# Mutating a minibinder against a Pseudomonas phage tail protein

A tyrosine in the C-terminal loop of this Pseudomonas phage tail protein was the landmark of the site, offering an aromatic ring beside a largely nonpolar helical patch.

Target: MDPFVGEVRLFPYNYIPSGWMRCDGTVLPIQTNAVLYAVIGLAYGSAGANTFKLPNLNGRAAVGAGVSKTGTTWQLAQPTGADTVQLNVNNLPQHNHGLNVIPSVTASTAINAPANNVVPTQPTRVTLYNKAADTSLSSETLAPAGGSAPMNIMQPYQTLVYCIAVQGIYPPHP

Starting 69-residue minibinder: GYSDNDVTTEYRIDDDGDLDIDILLKNYPKDTVTPVNYYDDNEYYRINITEYYDDEGLHIRIRIPRRRR

Backbone model:
């Protein structure tokens, strides 16, 4: 069965079948590819006068164009989405970091210097706490955590080759 | 960017029911084209393509015959 000109398919081959081209954004002259141009036009852009581009689907998934059920408009041929996301304060779950303390102790577990895995305690014979705060500890009091590295959000995938038919039946209009 | 003003495409159905497509390349250099008329012998799409110049530029006309019932 001959394909429609401009039909896009996935192939599992390491070669491109006769009558097909890879959807890799190749720039084509209109004059020598007039039938394909008549089908897809400039939907995927051009590189100057009298040229047009194929879709570029490398590293991308296809999505239906139009207005979604929730009212989102998905424009034909517009690239969108990302394969990573950078986390920041606006997209993290609400959270906090606690500072632990121990009430005054008389046991031999008290120490007089900061160290790993120790907590502050109340000294004897001094008032250490106040019912209200009027300022904050230095921003260096708590170590920062998290490096803001981009997080990969790709599902498991297997790569195939998107191709577009450059020969075939002109899609029927009437 | 690119400019849609450099290329226009018109679609029409002629009196025989054939699809007639006119792609006009407005800024195409006149000296680079020899007019050509050819067709694809594939019985499913029997496409006739004609290229010619006029005052507006290079026309690429595609005629696609109406499919028989």

Nothing was measured in a lab: structures were predicted, and each effect was judged by a computed interface score.

That tyrosine, target Y170, initially met binder L19, I21 and I64. Binder I23, L25, I60 and I62 lay against the target's helical stretch from I30 to Y37. Below, residues belong to the binder unless marked as the target's.

## I13→A and L25→K

I13→A with L25→K was far inferior to the start by the score, with no reliable pose. L25, on strand 2, had rested against target I30 and N50, whereas I13 had no steady partner. A charge beside target I30 was the likelier culprit, though the mutations were not separated.

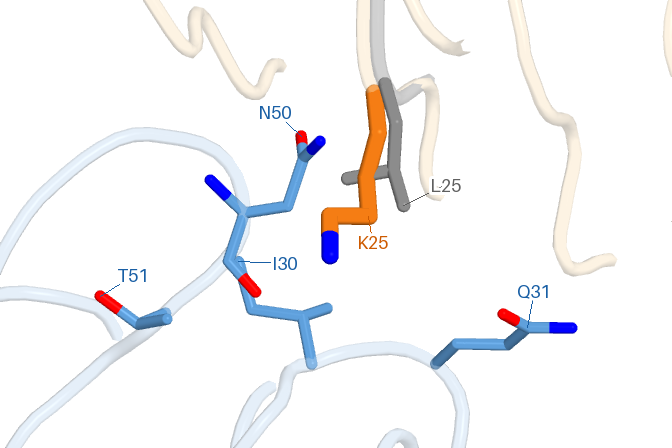
L25→K overlaid on the earlier pose near target I30, Q31, N50 and T51, with the old side chain gray, the new orange and target residues blue. Here and below, any dashes link polar atoms that lie close in one sampled model; the text follows the consensus of the predictions, so the two can differ.

## D18→N, Y28→L and T34→I

The score rated D18→N, Y28→L and T34→I superior, making this mutant the current lead. Loop position 28 gave up its hydrogen bond to target Q31, and positions 18 and 34 stayed disengaged. Meanwhile L25 reached target Q31 and Y44 hydrogen-bonded to target D2, so the benefit may have been indirect.

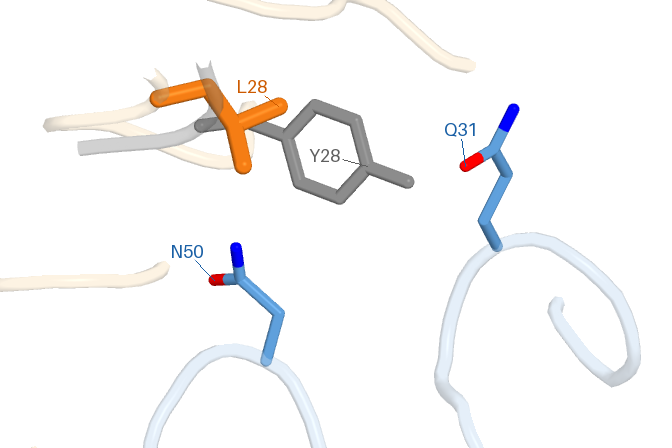
Y28→L with target Q31 and N50.

## T32→E and I47→M

Adding T32→E and I47→M proved superior by the score, and both were carried forward in the current lead. I47 had contacted target V35, and the longer, flexible methionine also reached target I169 and Y170. E32 and I34 gained backbone hydrogen bonds to target Q31. Either region could have supplied the improvement.

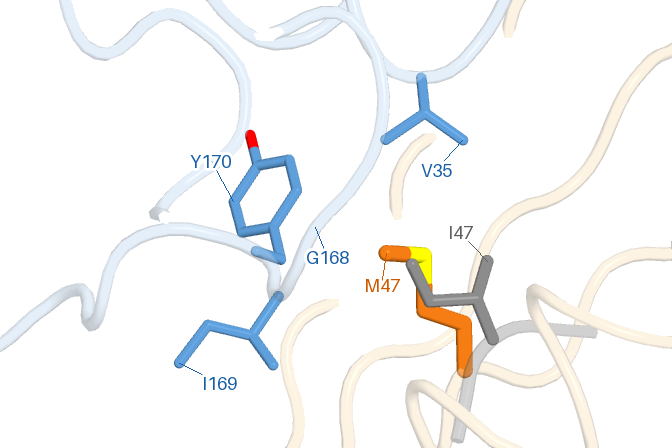
I47→M with target V35, G168, I169 and Y170.

## L25→H, D41→M and Y45→Q

Combining L25→H, D41→M and Y45→Q gave a far inferior score, and the mutant could not be placed confidently. L25 had contacted target I30, Q31 and N50, and Y45 target D2, G168 and I169, while D41 had only grazed target V35. More polar replacements plausibly disrupted both larger patches.

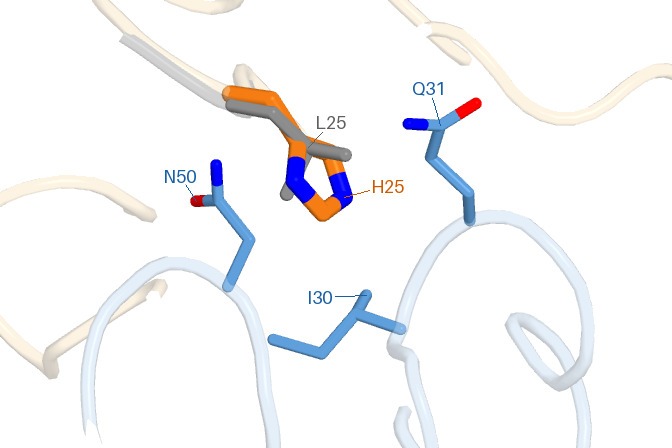
L25→H overlaid on the earlier pose near target I30, Q31 and N50.

## V33→Y, Y45→V and I62→A

By the score, V33→Y, Y45→V and I62→A were far inferior to the current lead. The pose shifted, with Y33 against target N50. Helix position 45 disengaged, and A62 merely brushed target A34 where isoleucine had covered target A34 and V35, suggesting too much bulk had gone.

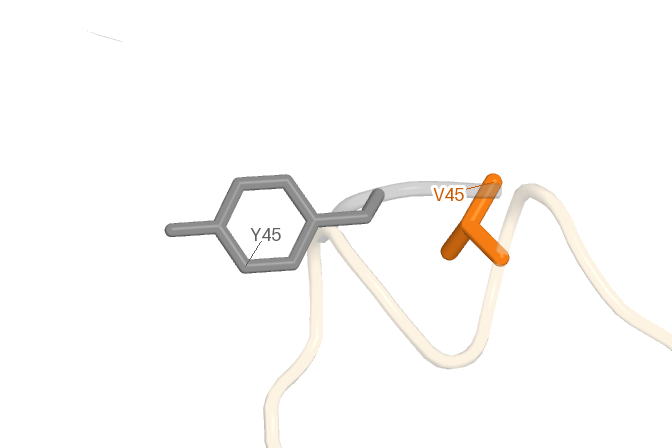
Y45→V with the old binder overlaid on the new pose and no target residue near enough to draw.

## N18→D, I34→T and M47→L

The N18→D, I34→T and M47→L mutant scored as far inferior. Leucine kept target V35 but missed target I169 and Y170, so hydrophobicity apparently could not replace reach. The backbone hydrogen bonds from positions 32 and 34 to target Q31 vanished too.

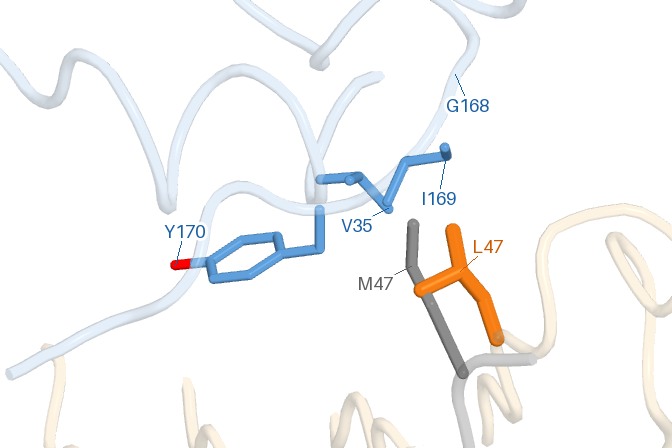
M47→L with target V35, G168, I169 and Y170.

## Y45→M and R67→N

Y45→M plus R67→N was inferior by the score. Methionine retained target G168 but traded target D2 and I169 for V35 and Q167, perhaps a poor substitute for a flat ring. Position 67 also let go of target P172.

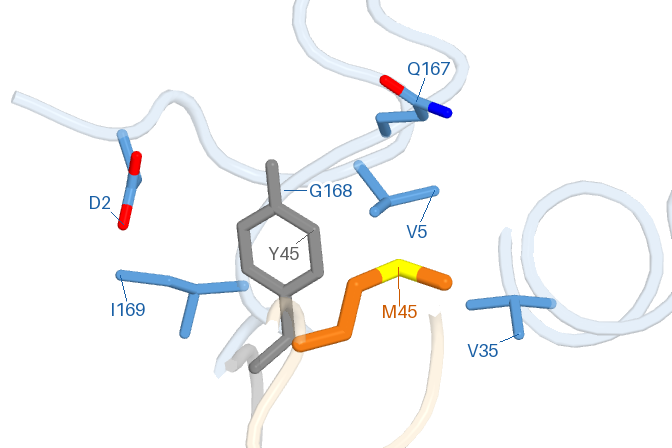
Y45→M with target D2, V5, V35, Q167, G168 and I169.

## V7→S, Y44→F and R67→Y

A far inferior score followed V7→S, Y44→F and R67→Y. On strand 1, serine hydrogen-bonded to target Y37 but surrendered valine's packing against target I30 and Y37. F44 lacked the hydroxyl to bond with target D2, and Y67 lost target P172.

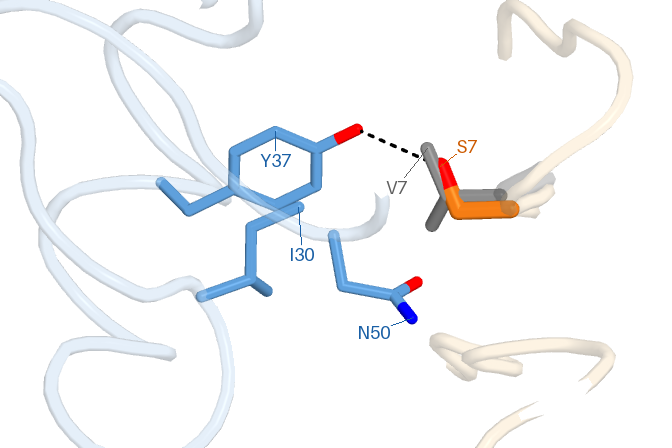
V7→S with target I30, Y37 and N50.

## L19→S, V33→Q and Y45→N

Together, L19→S, V33→Q and Y45→N came out far inferior by the score. S19 lost target Y170 and H173, N45 held only target G168, and Q33 had no steady partner. Small polar side chains probably could not cover the target's C-terminal loop.

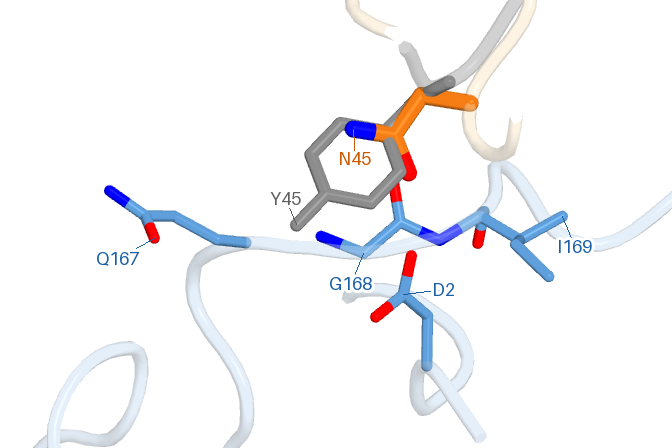
Y45→N with target D2, Q167, G168 and I169.

## N5→Y and R67→T

The score marked N5→Y with R67→T as far inferior. Y5 picked up target A49, while T67 dropped target P172. That modest exchange did not explain so large a decline.

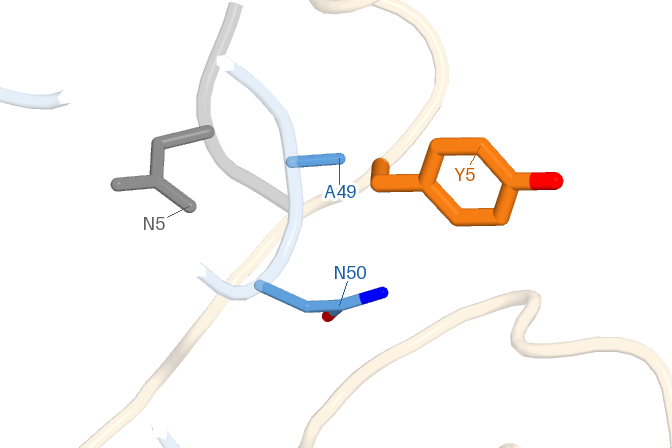
N5→Y near target A49 and N50, with the old binder overlaid on the new pose.

## D6→T, E32→D and Y45→L

D6→T, E32→D and Y45→L yielded an inferior score. T6 settled against target A49, and D32 preserved the backbone bond to target Q31. Suspicion therefore fell on L45, which kept target G168 but lost target D2 and I169.

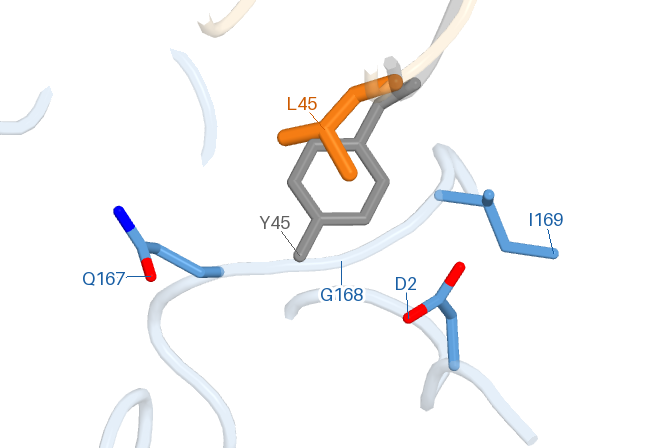
Y45→L with target D2, Q167, G168 and I169.

## I21→V, L25→V and E32→K

With I21→V, L25→V and E32→K, the design was far inferior by the score. V21 only skimmed target A38 and Y170, and V25 lost target I30 and Q31, suggesting valine was too short at these strand 2 positions. K32 also forfeited the backbone bond to target Q31.

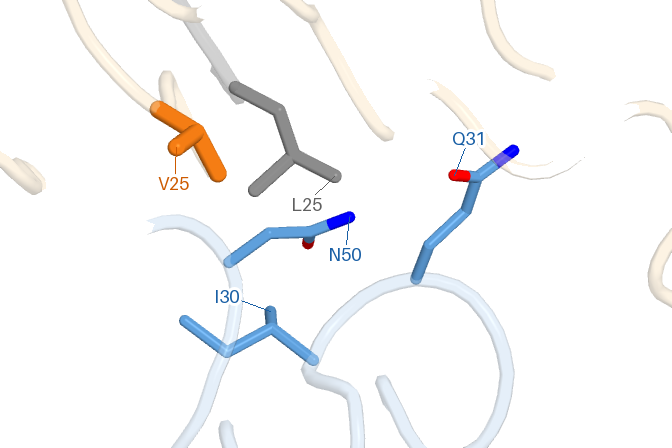
L25→V with target I30, Q31 and N50.

## S3→I, D4→N and I60→K

The mutant bearing S3→I, D4→N and I60→K was far inferior by the score and had no trustworthy pose. S3 and D4 had lacked steady contacts, but I60, on strand 4, had sat against target A34. Burying lysine there was a plausible cause.

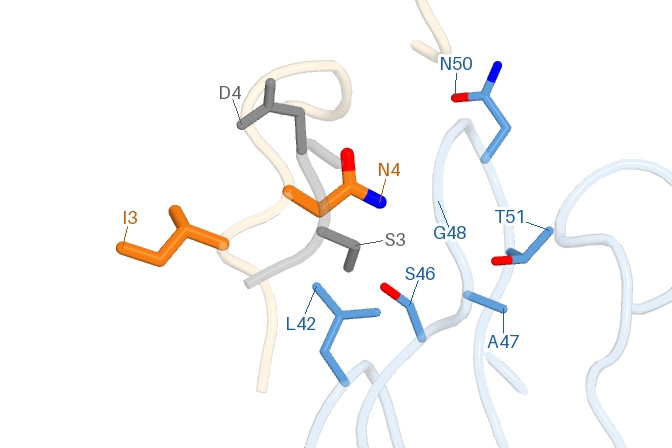
D4→N and S3→I overlaid on the earlier pose near target L42, S46, A47, G48, N50 and T51.

## N5→W, V33→A and Y45→A

N5→W, V33→A and Y45→A ranked far inferior by the score. W5 found no partner, and position 33 still grazed target Q31. Alanine scarcely reached target G168 and I169, so removing the ring likely hurt, as may the loss of E32's backbone bond.

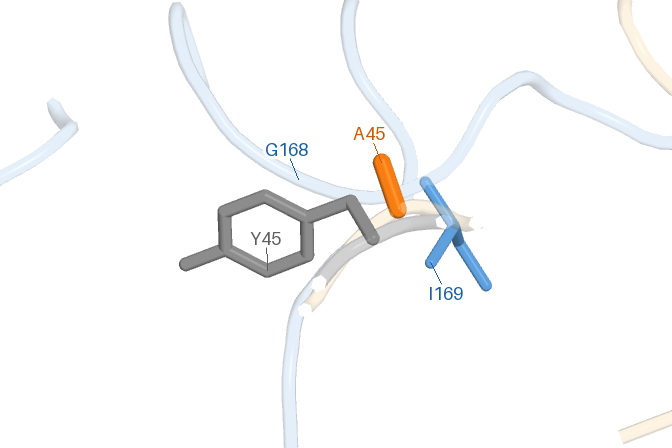
Y45→A near target G168 and I169, with the old binder overlaid on the new pose.

## L19→V and E51→R

Pairing L19→V with E51→R left the score inferior. Position 51 stayed marginal at target Q31, but the shorter V19 lost target Y170 and H173. M47 also slipped off target Y170, pointing to poorer coverage of that ring.

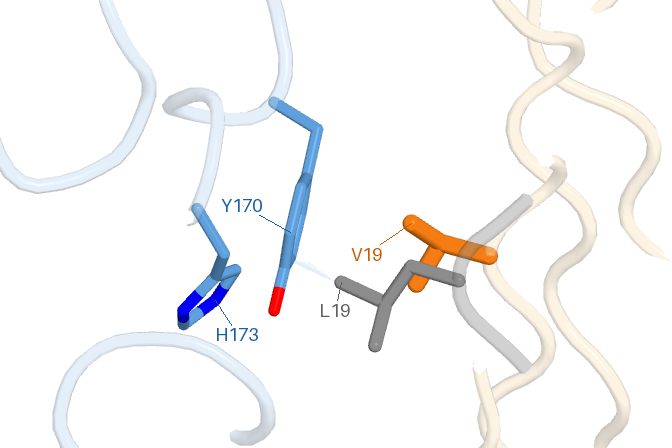
L19→V with target Y170 and H173.

## N5→D, Y11→R and N48→T

By the score, N5→D, Y11→R and N48→T made an inferior mutant. Arginine preserved the hydrogen bond to the backbone of target A38, and positions 5 and 48 stayed disengaged. V36 lost target T32 and M47 lost target Y170, but the link to the mutations was unclear.

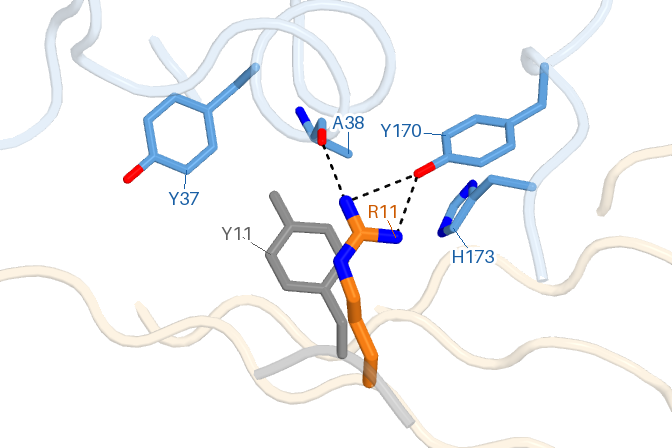
Y11→R with target Y37, A38, Y170 and H173.

## V7→I and L28→H

V7→I and L28→H scored as inferior to the current lead. I7 kept target I30 and Y37. H28 and E51 gained hydrogen bonds to target Q31, but E32 lost its own, and I34 and V36 left target T32. The new bonds may have come at the expense of the loop's fit.

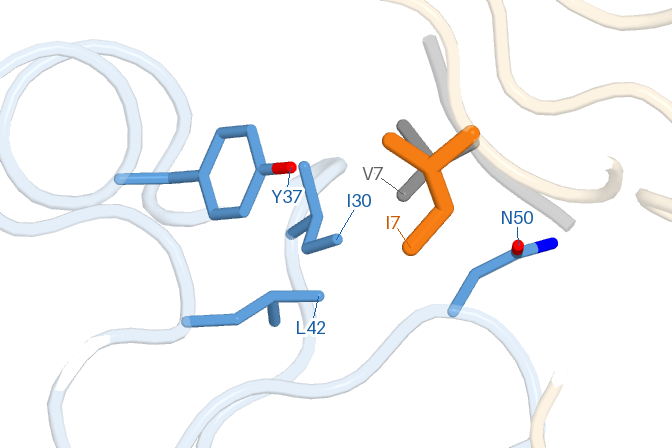
V7→I with target I30, Y37, L42 and N50.

## What this target wanted

The overall best design carried D18→N, Y28→L, T32→E, T34→I and I47→M. It was far superior to the start by the score, with a confidently predicted interface.

Final sequence: GYSDNDVTTEYRIDDDGNLDIDILLKNLPKDEVIPVNYYDDNEYYRMNITEYYDDEGLHIRIRIPRRRR

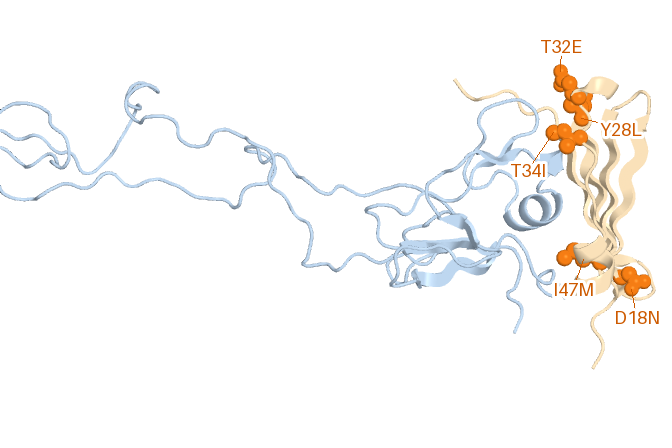
The final complex, with the target pale blue, the binder pale orange and side chains differing from the start as orange spheres.

The predictions favored a hydrophobic strand face: V7, I23, L25, I60 and I62 against the target's helical patch, and L19, I21 and I64 around target Y170. They also favored methionine at 47, spanning target V35, I169 and Y170, and tyrosine at 45 against target D2, G168 and I169. The preferred hydrogen bonds ran from the backbone at 32 and 34 to target Q31, from Y44 to target D2, and from Y11 to the backbone of target A38.

Predicted binding suffered in mutants that put lysine at 25 or 60, shrank 19, 21, 25 or 62, or replaced Y45 or R67. Gaining a hydrogen bond while losing packing was generally disfavored too, in the mutants carrying S7 or H28. Because mutations always came in groups, each single-position preference remained an inference.